Side-chain swaps in a minibinder against a predicted lactoylglutathione lyase

The target is a predicted lactoylglutathione lyase from Pseudomonadota.

Target sequence: MFSHITVGTNNLSRSAAFYDALLLPLGMRRRHEKPDGGPDAACYGLPGQMLPIFYVHETFNRLPATAGNGSMVAFLASSAALVDVAYTAGLNAGGTDEGAPGERPHYGKGYYGAYLRDPDGNKVHIVFRGDFCWSARRSDACLKITMRRTGAAARHFGLHV

Starting binder: SRPYNYKEEIAEALFDLAIDLAQPEGGLSDSQEKLMLNLFRMNASKENTQQARDYFKEEKAKQ

Predicted starting complex, target first:
Amino acid sequence: MFSHITVGTNNLSRSAAFYDALLLPLGMRRRHEKPDGGPDAACYGLPGQMLPIFYVHETFNRLPATAGNGSMVAFLASSAALVDVAYTAGLNAGGTDEGAPGERPHYGKGYYGAYLRDPDGNKVHIVFRGDFCWSARRSDACLKITMRRTGAAARHFGLHV
Amino acid sequence: SRPYNYKEEIAEALFDLAIDLAQPEGGLSDSQEKLMLNLFRMNASKENTQQARDYFKEEKAKQ
Repeated sequence: MFSHITVGTNNLSRSAAFYDALLLPLGMRRRHEKPDGGPDAACYGLPGQMLPIFYVHETFNRLPATAGNGSMVAFLASSAALVDVAYTAGLNAGGTDEGAPGERPHYGKGYYGAYLRDPDGNKVHIVFRGDFCWSARRSDACLKITMRRTGAAARHFGLHV
Repeated sequence: SRPYNYKEEIAEALFDLAIDLAQPEGGLSDSQEKLMLNLFRMNASKENTQQARDYFKEEKAKQ
């Protein structure tokens, strides 16, 4: 399991605006994290959990950050609707289209995903895995989102479900 | 293919997210609330967006 993932940026405020908008509909919050001698960073995590963490920062050596050819971070969405929401939010916050939201049946039934590039060219995937749930759980975050989601909005706001 | 009530599906998902994002950390920051309300404006009905504003106002009043 990952402790954290880091991507580089050449403009932290611009990249943070993109990830603030992209990740909130995916259940990740920007955290206030004190630097420990490294470059300034934007830090994102799941509510009530220390790990995993997604970082965006400028490079230590002040050379340009580059996108890695063939590298991609894939973020989970809790529904296909939230894939659509995050994709649109990312486009409006400076992202670039790399594949509109849609079913990807060659990856499996219920695989619904979208692709973007962040403002620095890093490839990003957003995916809902509706028909795929291993009996051996791989992410505590996925379990918590699913368990907390059941019926909460209907009870709280009176929405018909 | 999308459910018949697509905007209502989005509104429900956004309300669930707002509750889940806020509860463990004592609420959303002002900037996070603004982002969440923008997601409602962009993707949900005006009625559901107003319900979200009322929810955030009520949560602040409890502090």

All structures and effects on binding described here are computed, and none has been measured.

The first candidate, M42Q, leaves predicted affinity about the same. M42, on the binder's second helix, rests against target N92, whereas glutamine only grazes target T88 and N92. New packing elsewhere, on target A81 and L159, may compensate. The starting sequence remains the working design, the one each candidate is built on and compared with.

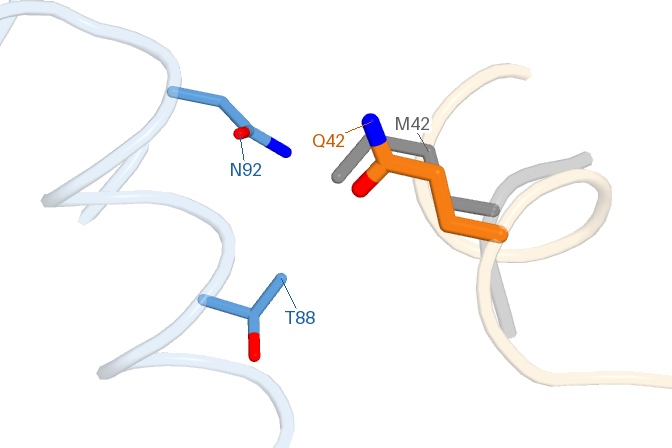
M42Q beside target T88 and N92, with the old side chain gray, the new one orange and target residues blue. Dashes in these pictures mark polar contacts in a single prediction; only those that persist from model to model count as bonds in the text.

R2K scores level with the working design and is not kept. In the binder's N-terminal loop, either positive side chain forms a salt bridge with target D84. Lysine adds a hydrogen bond to target Y112 and the binder shifts, with no net benefit.

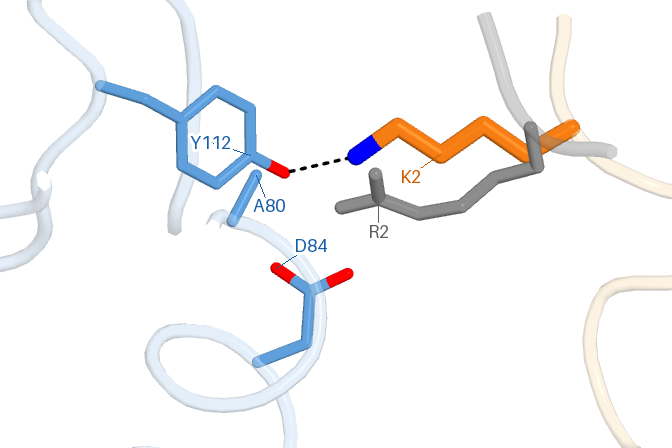
R2K with target A80, D84 and Y112.

With D16E, predicted affinity hardly moves. Aspartate on the binder's first helix just reaches target A153, while the longer glutamate lies against target R148 as the binder repositions. The charges are complementary, but no salt bridge appears, and D16 stays.

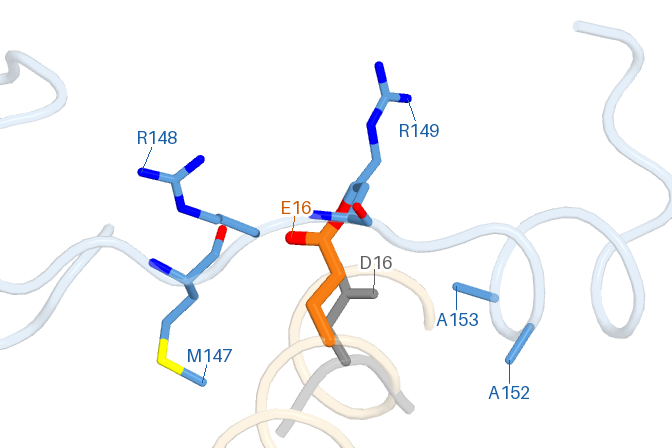
D16E near target R148, R149 and A153.

Q32E scores far above the working design and replaces it. Glutamine on the binder's second helix hydrogen bonds to target R29. Glutamate, nearly the same shape but negatively charged, makes that a salt bridge and also packs against target L24. A firmer hold on these two residues is the likely source of the gain.

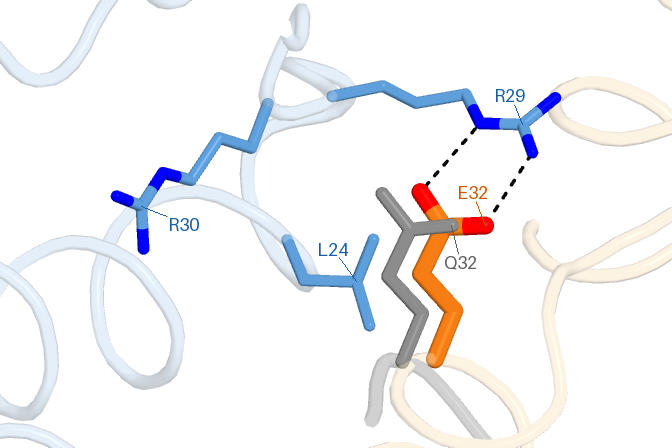
Q32E with target L24, R29 and R30.

L28G+Y55I is disfavored by the calculation and dropped. Binder loop position 28 only skims target R29 either way. On the third helix, Y55 covers target H156 and F157, but isoleucine reaches only H156. Binder L21 also loses packing and its backbone hydrogen bond to target R29. The missing aromatic ring, a floppier glycine loop or both could be responsible.

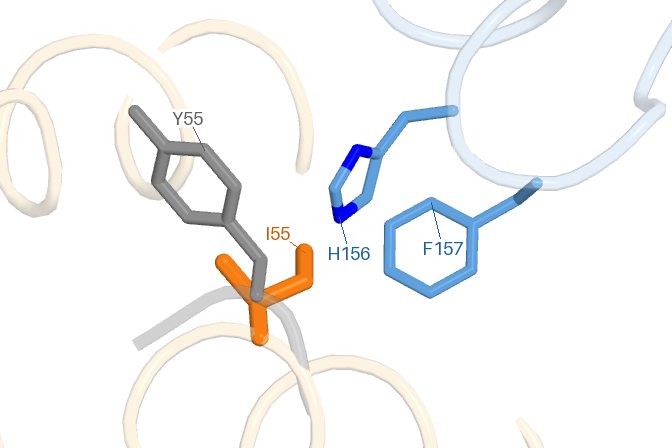
Y55I beside target H156 and F157.

Predicted affinity is lower for F15A+E32D, so neither swap is kept. F15 on the binder's first helix spans target F157 and L159, and alanine retains only F157. Aspartate at binder position 32 preserves both the packing on target L24 and the salt bridge to target R29. That points toward the lost ring, though the shorter acid is not tested alone.

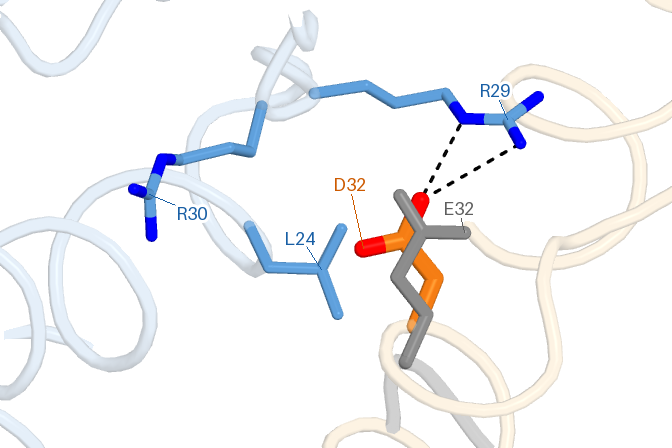
E32D with target L24, R29 and R30.

With L39E, predicted affinity falls steeply. L39 on the binder's second helix sits against target P25 and V85. Glutamate keeps only V85, the binder moves, and binder Y6 loses its hydrogen bond to target D84. Pressing a charge against this nonpolar patch probably strips away its water with nothing in return. Leucine stays.

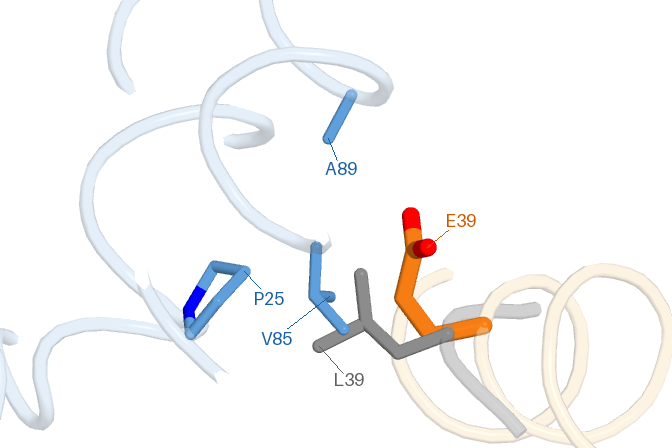
L39E with target P25, V85 and A89.

E25Y+L39P scores far below the working design and is discarded. Beforehand, binder loop residue E25 forms a salt bridge with target R29 and touches target P47. Afterward the binder cannot be placed reliably, so there are no new contacts to read. Proline may disrupt the second helix, and tyrosine removes a complementary charge, but their effects cannot be separated.

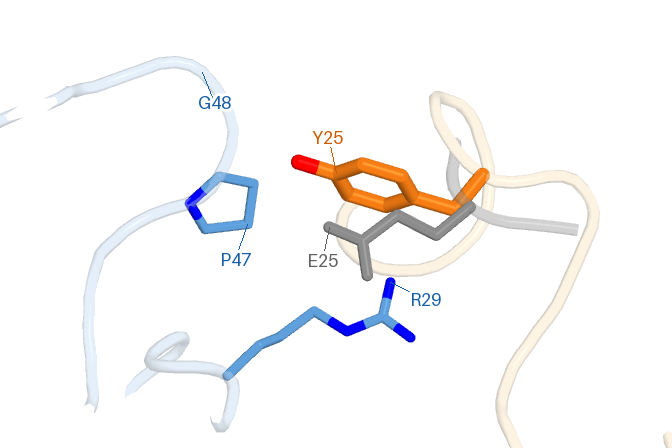
E25Y with target R29, P47 and G48.

Y6R is expected to enhance affinity and joins the working design. Tyrosine on the binder's first helix hydrogen bonds to target D84, while arginine forms a salt bridge there and a hydrogen bond to target Y112. Binder I10 and L14 also settle onto target A81 and V85, respectively. Charge pairing and this added packing seem to outweigh lost contacts with target G27 and P47.

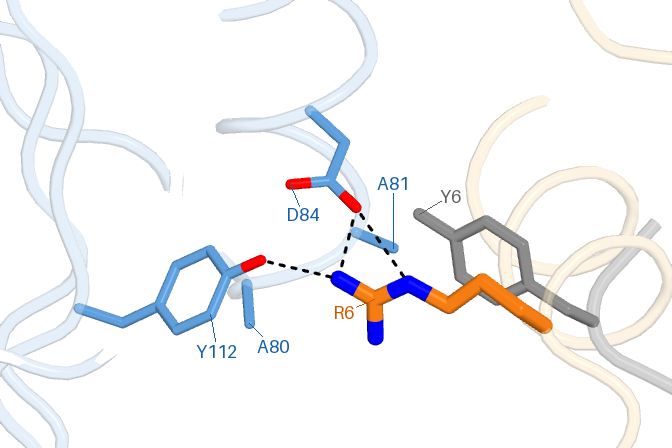
Y6R with target A81, D84 and Y112.

Predicted affinity rises with Y4M+A11V, and both swaps are carried forward. Binder loop position 4 has no consistent target contact before or after, and valine on the first helix merely brushes target L159, so direct contacts explain little. Elsewhere, binder I10 gains packing on target V85 and binder D20 forms a salt bridge with target R148. The benefit may be indirect, and neither swap can be credited alone.

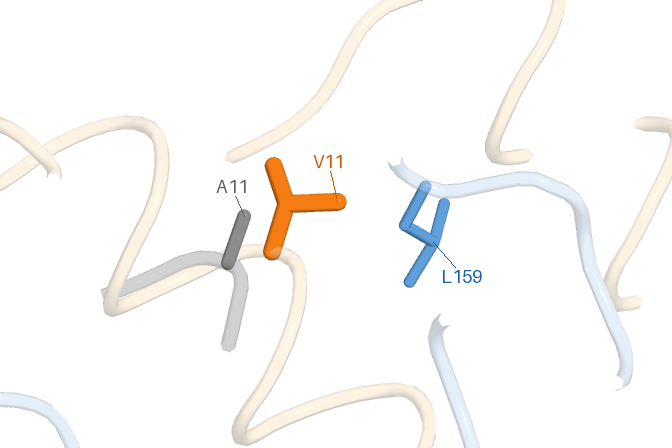
A11V beside target L159.

L39M makes no appreciable difference to predicted affinity and is not adopted. Methionine keeps leucine's contacts with target P25 and V85 and extends to target L24. Set beside the glutamate result, this suggests that the position needs a nonpolar side chain but allows some freedom of shape.

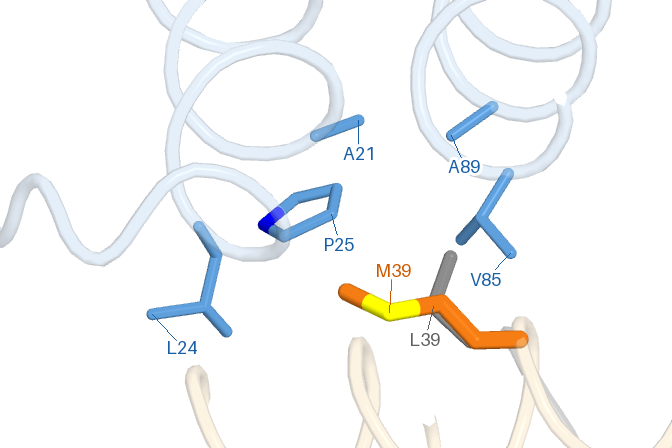
L39M among target L24, P25 and V85.

G27P is expected to reduce affinity, so glycine stays. The backbone at this binder loop position hydrogen bonds to target R29 in both versions. Nearby contacts are gained, while binder M42 lifts off target A89 and N92. The contacts give no clear explanation, though proline may restrict a backbone shape that glycine adopts easily.

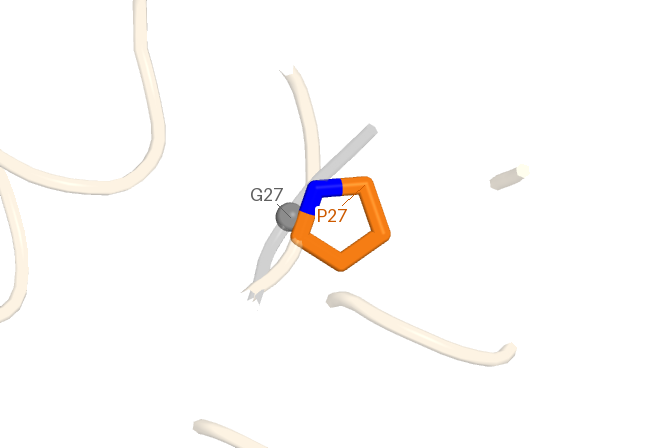
G27P in the binder, with no target residue near enough to draw.

E32Y scores about even with the working design, which retains glutamate. The salt bridge disappears, but tyrosine lies against target L24, R29 and R30 and hydrogen bonds to the R30 backbone. Binder L21 and G27 lose their backbone hydrogen bonds to target R29. Apparently broader packing with a new hydrogen bond can substitute for charge pairing here.

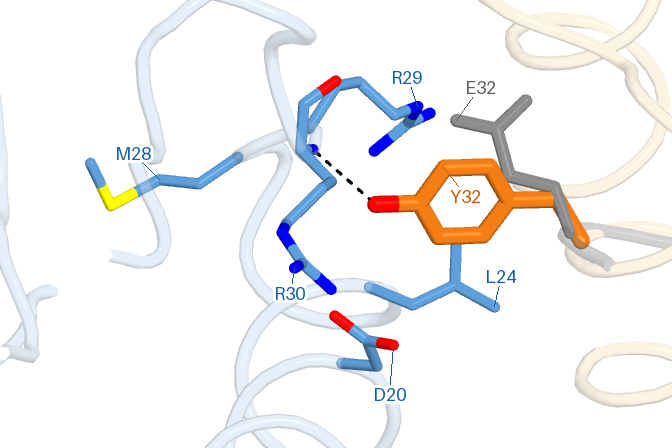
E32Y with target L24, R29 and R30.

For L35S, predicted affinity falls, and the swap is set aside. L35 on the binder's second helix covers target D20, A21 and L24, whereas serine scarcely reaches L24. The salt bridge to target R148 also goes. Serine is probably too small and polar to cover this stretch of target helix.

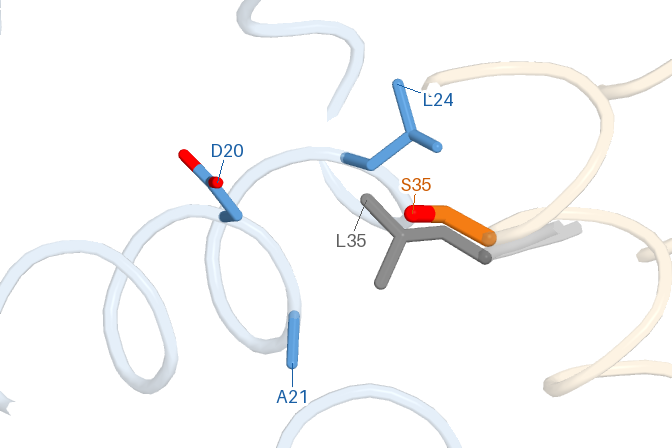
L35S facing target D20, A21 and L24.

The calculation disfavors R2H+L35Q, leaving the working design unchanged. Binder R2 now rests on target V161, and histidine finds no stable partner. Glutamine at binder position 35 touches target D20 and L24 and hydrogen bonds to the D20 backbone, but misses A21. This fits a preference for leucine there, although the histidine may share the cost.

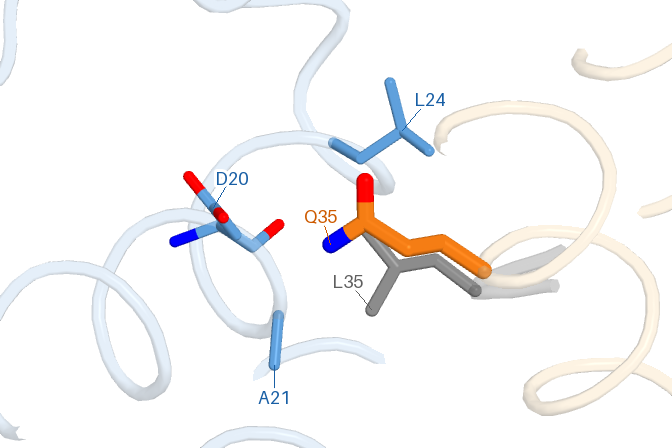
L35Q facing target D20, A21 and L24.

Predicted affinity is essentially unchanged by E9K+D16E, which is not carried forward. Position 9 on the binder's first helix has only glancing contact with target A81, whichever charge it carries. Binder E16 hydrogen bonds to the backbone of target G151, A152 and A153, while binder I10 loses target V85. Such polar bonds may do little more than replace bonds to water.

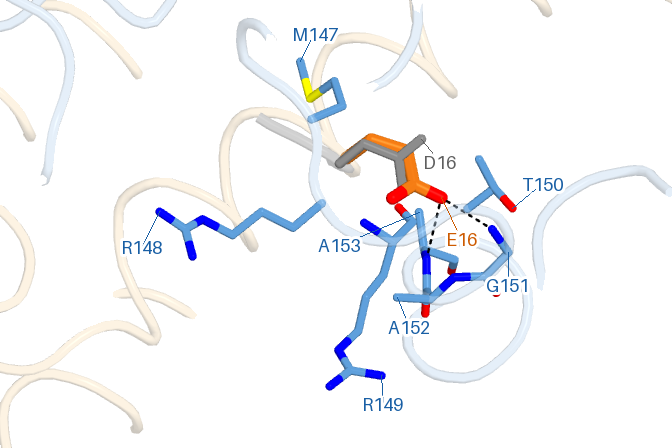
D16E alongside target G151, A152 and A153.

I10F+L17F has much lower predicted affinity and is rejected. On the binder's first helix, position 10 trades target A81 and V85 for D84, V85 and T88, and position 17 adds target L24 and L82 to P25. Meanwhile binder A13 loses target L82, and binder L21 loses its packing and backbone hydrogen bond with target R29. One or both rings may be bulky enough to push neighboring residues off the target.

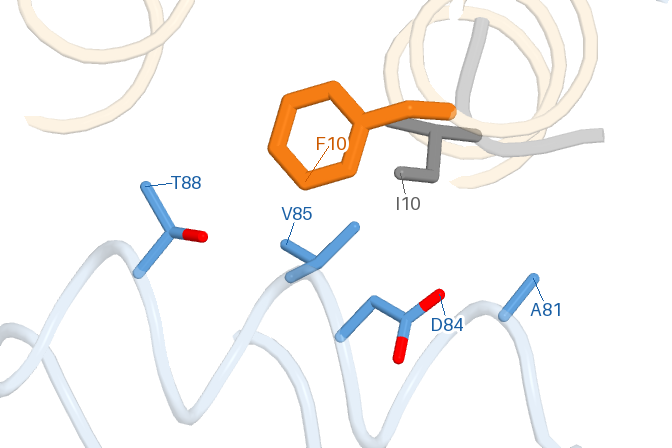
I10F with target A81, D84, V85 and T88.

The best design overall carries Y4M+Y6R+A11V+Q32E. It scores far above the start, and its interface is predicted with confidence.

Final binder: SRPMNRKEEIVEALFDLAIDLAQPEGGLSDSEEKLMLNLFRMNASKENTQQARDYFKEEKAKQ

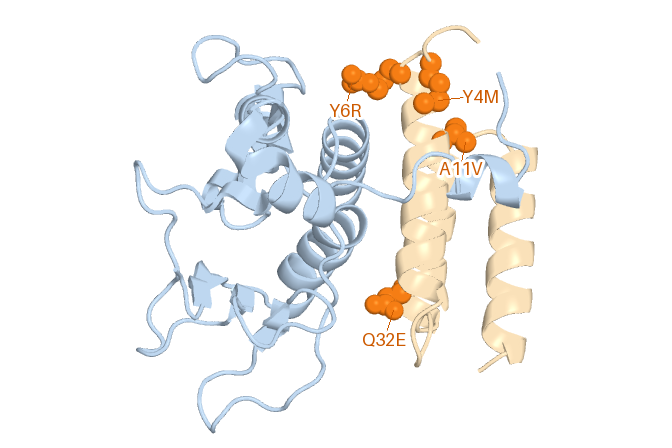
The final complex, with the target pale blue, the binder pale orange and side chains that differ from the start as orange spheres.

The predictions favor a nonpolar center flanked by well-matched polar contacts. At binder position 32, glutamate paired with target R29 gives the largest gain, and tyrosine does about as well with broader packing. At binder position 6, arginine facing target D84 and Y112 is preferred to tyrosine. Binder M4 and V11 are favored as a pair, for reasons that remain unclear.

In the center, the calculation favors leucine at binder position 35, over target A21 and L24, and leucine or methionine at 39, over target P25 and V85. Candidates with paired swaps suggest, less firmly, keeping the binder's I10 and L17 aliphatic and its F15 and Y55 aromatic around target F157. Binder positions 9, 16 and 42 tolerate the swaps tried, as does position 2 for lysine. The predictions argue against a negative charge at binder position 39, a small polar residue at 35, proline at 27 and probably within the second helix, and phenylalanines at 10 and 17 together.